Q: What surface of the target does the binder cover?

A: It covers a face of strands and adjoining loops on a DUF4402 domain-containing protein from a Sphingomonadales bacterium. All structures and binding outcomes here are computed, not measured.

Q: The target sequence is: MKAFTKRALLIGAYCSASFAMAGAAHADTQTANGEATIVGAITLTPVDPLRFGRFASNGTGNTAVEVYVDGTVGCSGASLCGGGTTSAASFDVTASPNMAMTISTPGNFFLYDGPNSVEIGNIVFFGTNVTQVSYNNSSAVSDASGDLHFKMRAALWMLAGTPGGNFTGTFPVSVEYQ

The starting binder, a 69-residue minibinder, is: DERERRQIERMLQFLLSFMKEAIEAAEEIEEDERDGDDEGAEKNRRELMRLLRMMMEMIEQLRERQQRQ

Predicted structure:
Amino acid sequence: MKAFTKRALLIGAYCSASFAMAGAAHADTQTANGEATIVGAITLTPVDPLRFGRFASNGTGNTAVEVYVDGTVGCSGASLCGGGTTSAASFDVTASPNMAMTISTPGNFFLYDGPNSVEIGNIVFFGTNVTQVSYNNSSAVSDASGDLHFKMRAALWMLAGTPGGNFTGTFPVSVEYQ
Amino acid sequence: DERERRQIERMLQFLLSFMKEAIEAAEEIEEDERDGDDEGAEKNRRELMRLLRMMMEMIEQLRERQQRQ
């Protein structure tokens, strides 16, 4: 890409020389303002993982499990709901104080047990000074200490006939200044 | 944009399945009420409302995806 930059610079110099022949009486110098905002690095630390707990299909249809920000779950199409440990995902952020930020995920994702999968969707972020913009996307403001704490609730969708097992996986979450 | 289309398609597949479950829950409420089973009817009513709320959220997400296109 350095060759691209050299050609762009050469074209610019050629155009400047052409205008220089127009006349000296048009030269002017002005002052302009410059501004910059310097912000601290963002750290994002996962705290609680996203846990849907232990559940069983009722055998006839698809299954949904919702995990709420209080860590409880609601199920549809399940004969056992809320077993084991359940939690919304939670995160700690450090950043510059009182700064607007965006919390986001790319979209739905999957948890796996070998070749078998379940889909995770309806992703929403919650927290103090967190406002939903859309699914997978929220606005937030760090506090006066530069801290932000938020949770993620989601729904799990399992197709009928999915074998029982232990479904795990990872998902990306991003926080950035606005 | 093929990933976005497949995701929408999967959500519609689940949505249709959950509509069938909602209809079954409504039928069970009618049966419980005919049998005088007030506890069963109330349990099935709570299940129905949870399912409908989840389906409404899925529809809202689908609408958001269409508005971004």

How do they meet?

A: Through two binder helices. F14 and F18 in the first, and M58 in the second, pack against target W157. Binder R10 and E57 form salt bridges with target E119 and R153, respectively.

Q: Estimate whether E to F at position 21 improves, impairs or maintains binding.

A: It likely impairs it. Binder E21, in the first helix, only grazes target loop residues G61 and N62. The variant has no reliable pose, so contacts cannot explain the drop, though a bulky ring may suit this polar loop poorly.

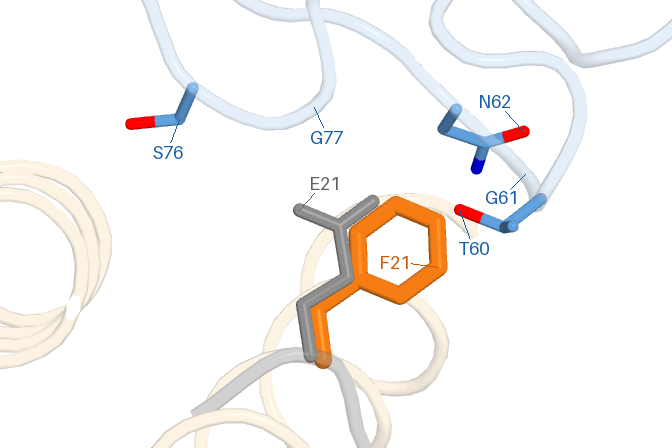
E to F at position 21 near target G61 and N62, with the old side chain gray, the new one orange and target residues blue. Each close-up shows one of several predicted models, with close polar atoms joined by dashes; the description keeps to bonds found in a majority of the models.

Q: Assume R to E at position 3, F to E at 18, L to E at 51 and M to A at 58. Is binding predicted to drop?

A: Yes, steeply, and the pose becomes uncertain. In the parent, the best design so far, R3 makes no steady contact and L51 brushes target S76, while F18 and M58 pack on target W157. Losing that hydrophobic cover could be costly, but no replacement is isolated.

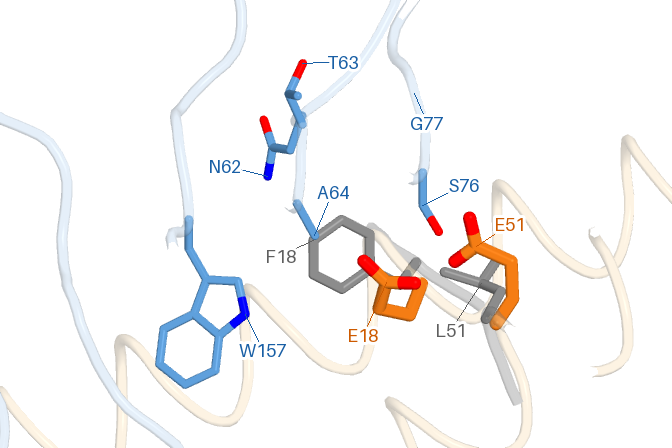
F to E at position 18 and L to E at 51, overlaid on the parent's pose near target A64, S76 and W157.

Q: How would you describe the impact of F to W at position 14?

A: Strongly positive, most likely. Binder F14 packs on target W157 and L159. Tryptophan keeps both, adds target N62, E119 and M158, and hydrogen-bonds to E119. Its larger ring and NH donor seem to suit a hydrophobic patch with an acidic edge. This variant becomes the parent.

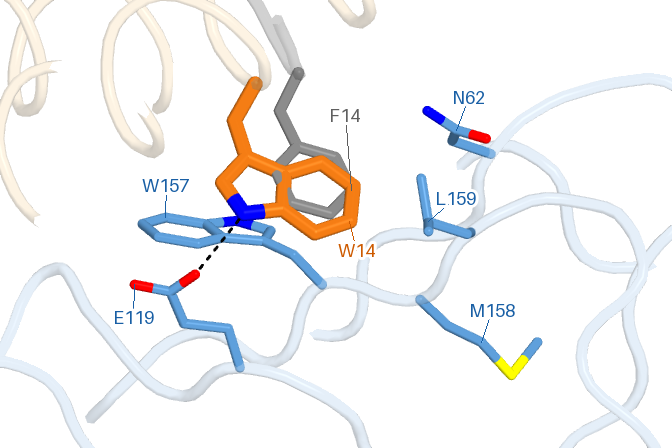
F to W at position 14 among target N62, E119, W157, M158 and L159.

Q: Should I expect better or worse binding from E to R at position 21, L to V at 51, M to K at 54 and E to Q at 64?

A: Much worse is predicted, with no dependable pose. Binder M54 packs on target A64, E66 and W157, and lysine would put a charge there. But binder E21, which bonds to target N62's backbone, and the lighter contacts at 51 and 64 change too, so the cause is unresolved.

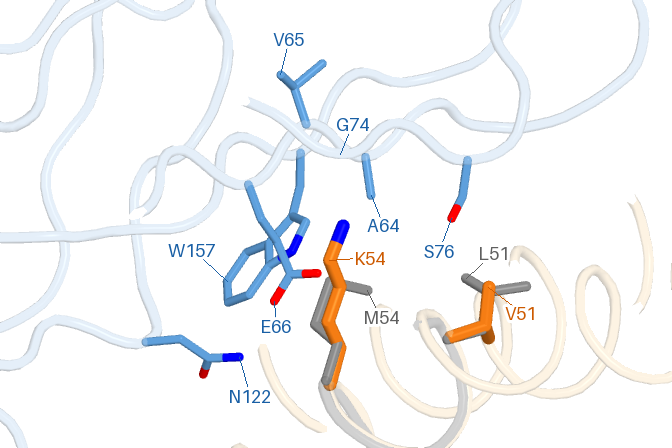
M to K at position 54 and L to V at 51, overlaid on the parent's pose near target A64, E66, S76 and W157.

Q: Estimate the effect of M to L at position 54 alone.

A: It likely impairs binding greatly. Leucine still meets target W157, but loses the packing on target A64 and E66 and the binder backbone's hydrogen bond to target N122. Small gains elsewhere do not compensate. Methionine's long, unbranched chain probably fits across these strands better.

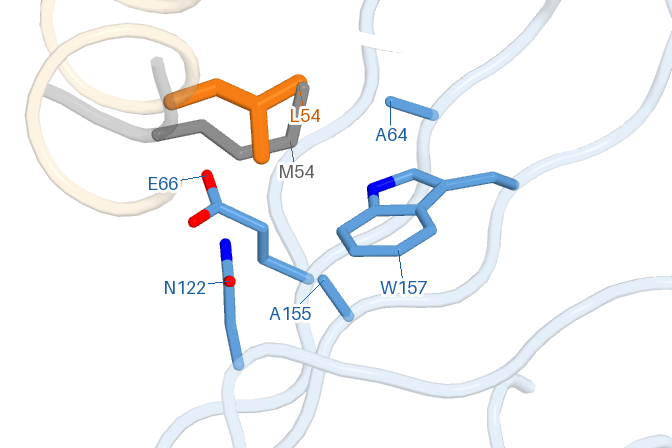
M to L at position 54 near target A64, E66, N122 and W157.

Q: Assume E to Q at position 60. Is binding predicted to drop?

A: No, it is predicted to stay level. Binder E60, in the second helix, hydrogen-bonds to target Y135. Glutamine packs against that ring instead, and binder E57 picks up the bond, perhaps evening things out. The parent stays.

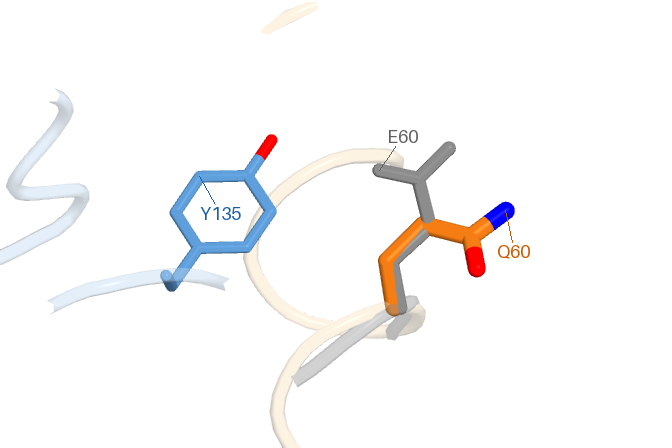
E to Q at position 60 beside target Y135.

Q: What is the impact of E to D at position 47?

A: Negligible, most likely. Binder E47 packs on target S76 and bonds to the backbone of target G77. The shorter aspartate only skims target C75 and S76, which suggests those contacts contribute little. The parent keeps E47.

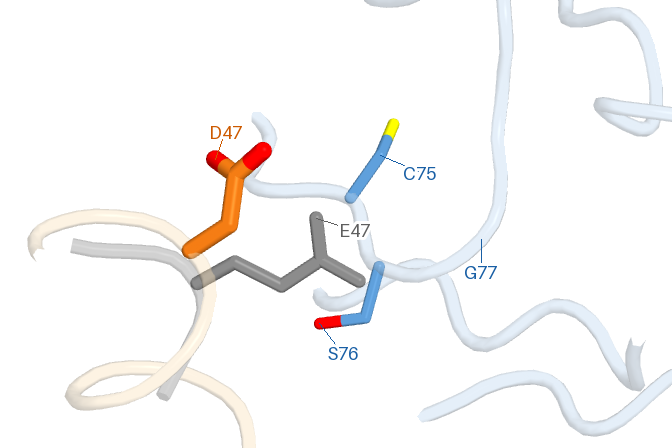
E to D at position 47 near target C75, S76 and G77.

Q: I'm considering R to Q at position 10, L to I at 51, E to S at 57 and E to K at 64. Better or worse than the parent?

A: Far worse by prediction, and the binder cannot be placed reliably. The replacements remove the charges behind two salt bridges, binder R10 to target E119 and binder E57 to target R153. That may explain it, though the contacts with target S76 and S134 are altered too.

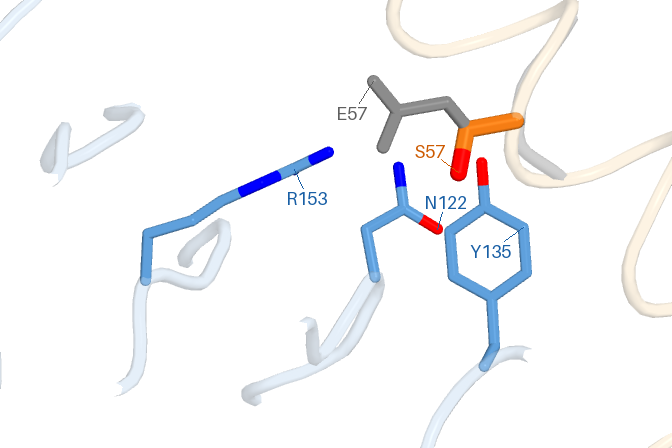
E to S at position 57, overlaid on the parent's pose near target Y135 and R153.

Q: Estimate the effect of F to T at position 18, R to H at 50, E to D at 57 and M to V at 58.

A: They likely impair binding severely. Binder T18 hydrogen-bonds to target N62 but loses phenylalanine's broad packing. Binder H50 packs on target G74 through S76 without arginine's bond to the C75 backbone. Binder D57 loses target R153 yet stays near the like charge of target E66. Binder V58 still touches target W157, while binder W14 loses target E119. Several losses could contribute.

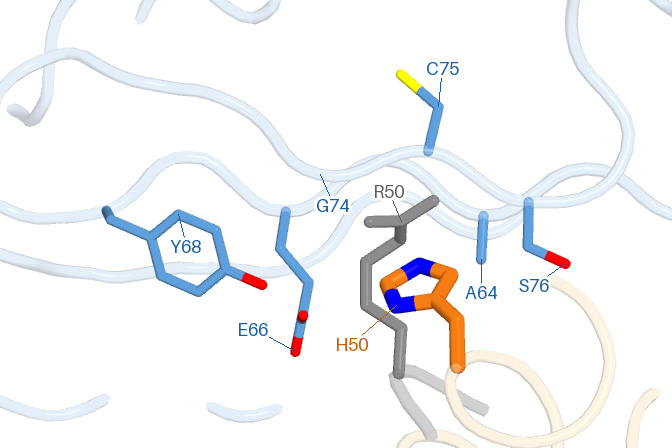
R to H at position 50 near target G74, C75 and S76.

Q: Assume only M to V at position 58. Is binding predicted to drop?

A: Yes, sharply. Both side chains touch target W157, but with valine, binder W14 loses packing on target E119, and binder F18 on target N62 and T63. The short, branched side chain may change how both helices sit.

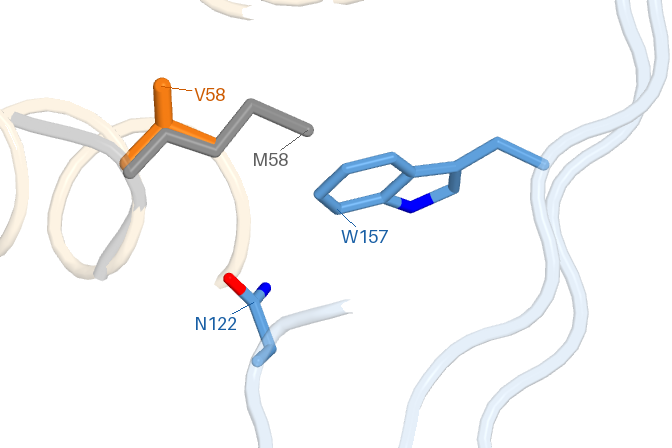
M to V at position 58 near target N122 and W157.

Q: How would you describe E to L at position 47, L to F at 51, E to D at 57 and E to M at 64?

A: Very negative, most likely, with no trustworthy pose. Binder positions 47 and 51 face target S76, and 64 faces target S134. Greasier side chains may suit these serines poorly, and aspartate may fall short of target R153, but the effects cannot be separated.

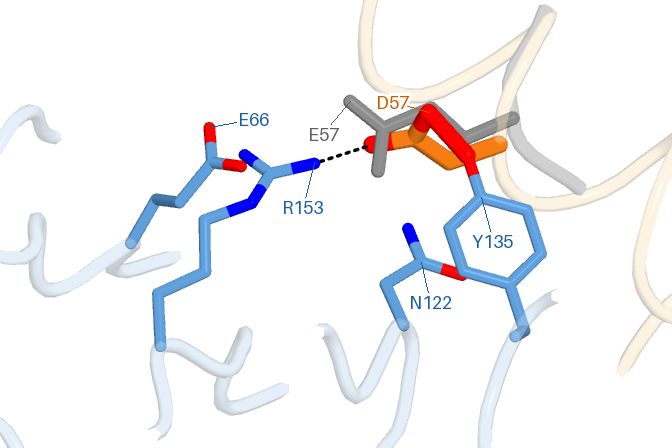
E to D at position 57 near target E66, Y135 and R153.

Q: Would W to Y at position 14, E to L at 21, E to L at 47 and Q to D at 61 bind better or worse?

A: The prediction is much worse, without a settled pose. All four parent residues hydrogen-bond to the target, to E119, N62, G77 and N122 respectively. Leucine side chains cannot make such bonds and tyrosine offers a smaller ring, though no single cause is established.

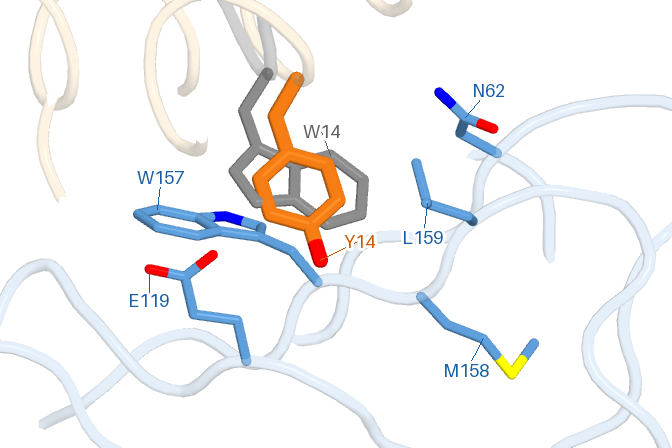
W to Y at position 14 near target E119, W157 and L159.

Q: Estimate the effect of Q to E at position 7.

A: It likely improves binding. Binder Q7, early in the first helix, hardly reaches target loop residues G107 and N108. Glutamate packs on both and hydrogen-bonds to the N108 backbone, plausibly because a carboxylate is a strong acceptor. This variant becomes the parent.

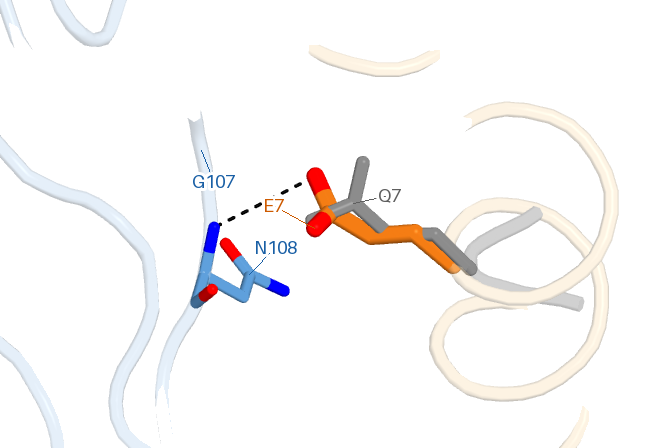
Q to E at position 7 beside target G107 and N108.

Q: Assume E to Q at position 21, I to V at 29, E to A at 60 and Q to N at 61. Is binding predicted to drop?

A: No, it is predicted to rise. Binder Q21 keeps its bond to target N62's backbone and adds packing there. Position 29 makes no steady contact, binder A60 gives up the bond to target Y135, and binder N61 retains target N122 and Y135. Binder R65 gains a bond to target N108, while binder M54 loses target N122 and binder E57 loses target Y135. No replacement can be credited alone, and all four pass into the new parent.

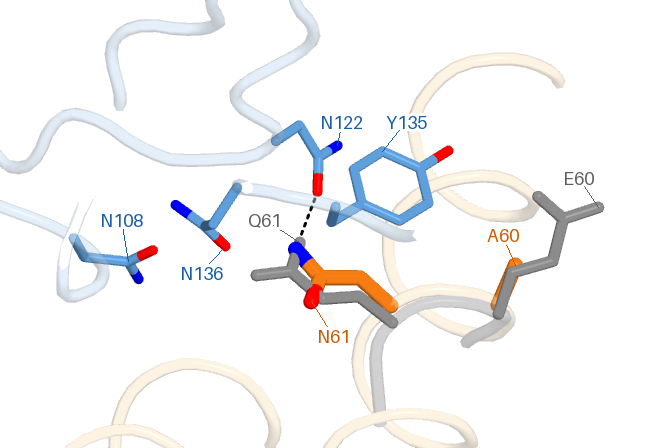
Q to N at position 61 and E to A at 60 near target N108, N122 and Y135.

Q: What is the impact of E to D at position 47 in this parent?

A: Negligible, most likely. Aspartate again loses the bond to target G77 and only brushes target S76, so glutamate's reach seems dispensable. The parent is unchanged.

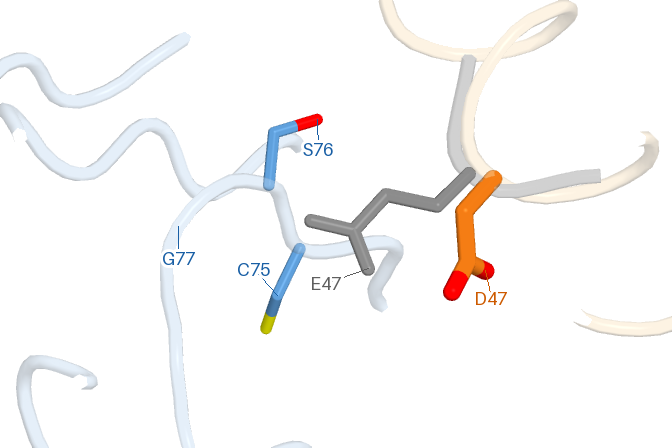
E to D at position 47 beside target S76 and G77.

Q: I'm weighing E to Y at position 47, L to V at 51, R to H at 53 and E to R at 57. Better or worse?

A: Far worse, as modelled. Binder Y47 and V51 both loosen from target S76. Binder H53 loses arginine's salt bridge to target E66 and hydrogen bond to target Y68. Binder R57 pairs with target E66 but now faces the like charge of target R153. The parent's charge arrangement may fit better, though the replacements are not separated.

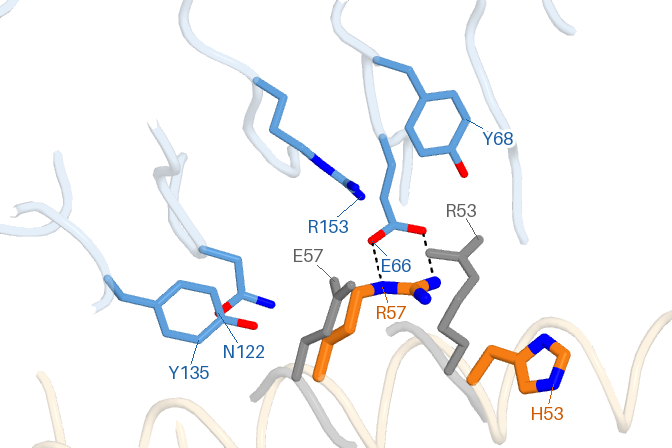
E to R at position 57 and R to H at 53 near target E66, Y68 and R153.

Q: Estimate the effect of E to D at position 7.

A: It likely maintains binding. Aspartate keeps the packing and backbone bond at target N108, despite lying near the like charge of target E119. Either acid seems to serve, and the parent keeps E7.

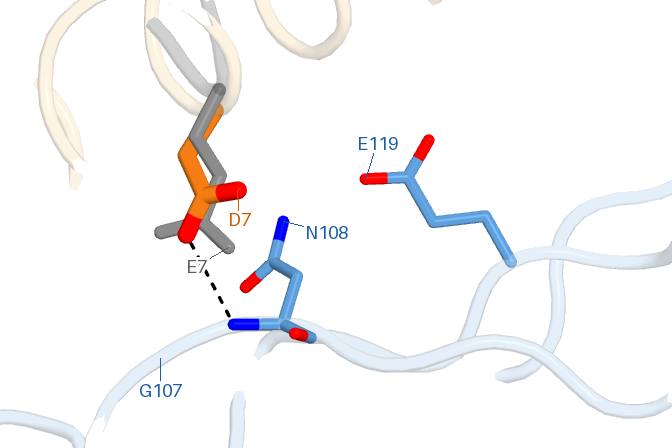
E to D at position 7 near target G107, N108 and E119.

Q: Assume E to V at position 57. Is binding predicted to drop?

A: Yes. Valine escapes the like charge of target E66 and packs on target N122 and Y135, but the salt bridge to target R153 goes, and binder M54 loses target W157. Those losses apparently outweigh the gains, so the parent stays.

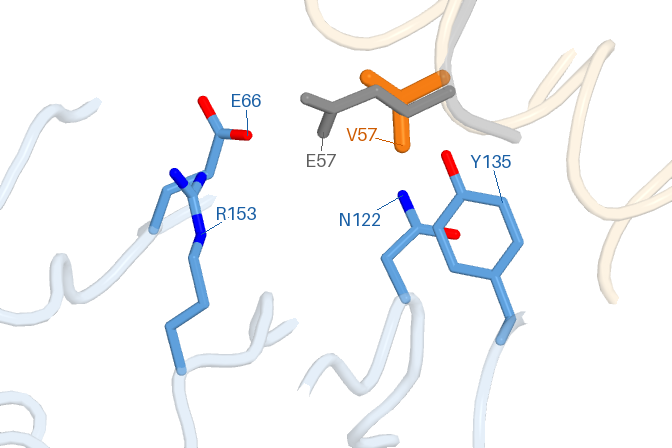
E to V at position 57 near target E66, N122, Y135 and R153.

Q: Which design is best overall?

A: The one carrying E7, W14, Q21, V29, A60 and N61. It is predicted to bind far better than the start, with a confidently modelled interface.

Its sequence is: DERERREIERMLQWLLSFMKQAIEAAEEVEEDERDGDDEGAEKNRRELMRLLRMMMEMIANLRERQQRQ

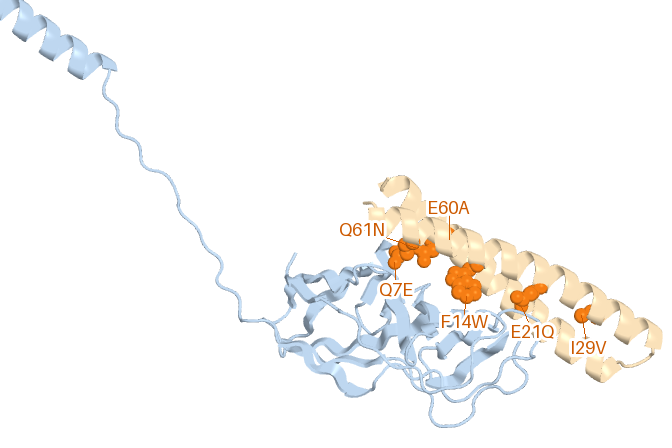
The final complex, with the target pale blue, the binder pale orange and side chains that differ from the start as orange spheres.

Q: What does this target want from a binder?

A: The predictions favor hydrophobic cover around target W157: tryptophan at binder position 14, which also bonds to target E119, and methionines at 54 and 58. Binder F18 packs there too, though it changes only alongside other residues.

Around that patch, they favor an acid at binder position 7 for target N108's backbone and glutamate at 57 for target R153. The best model also pairs binder R10 and R53 with target E119 and E66, and uses amides at binder positions 21 and 61, although these choices are not isolated. Binder positions 47 and 60 tolerate conservative replacements.

The predictions argue against leucine at binder position 54, valine at 58 or 57, and phenylalanine at 21.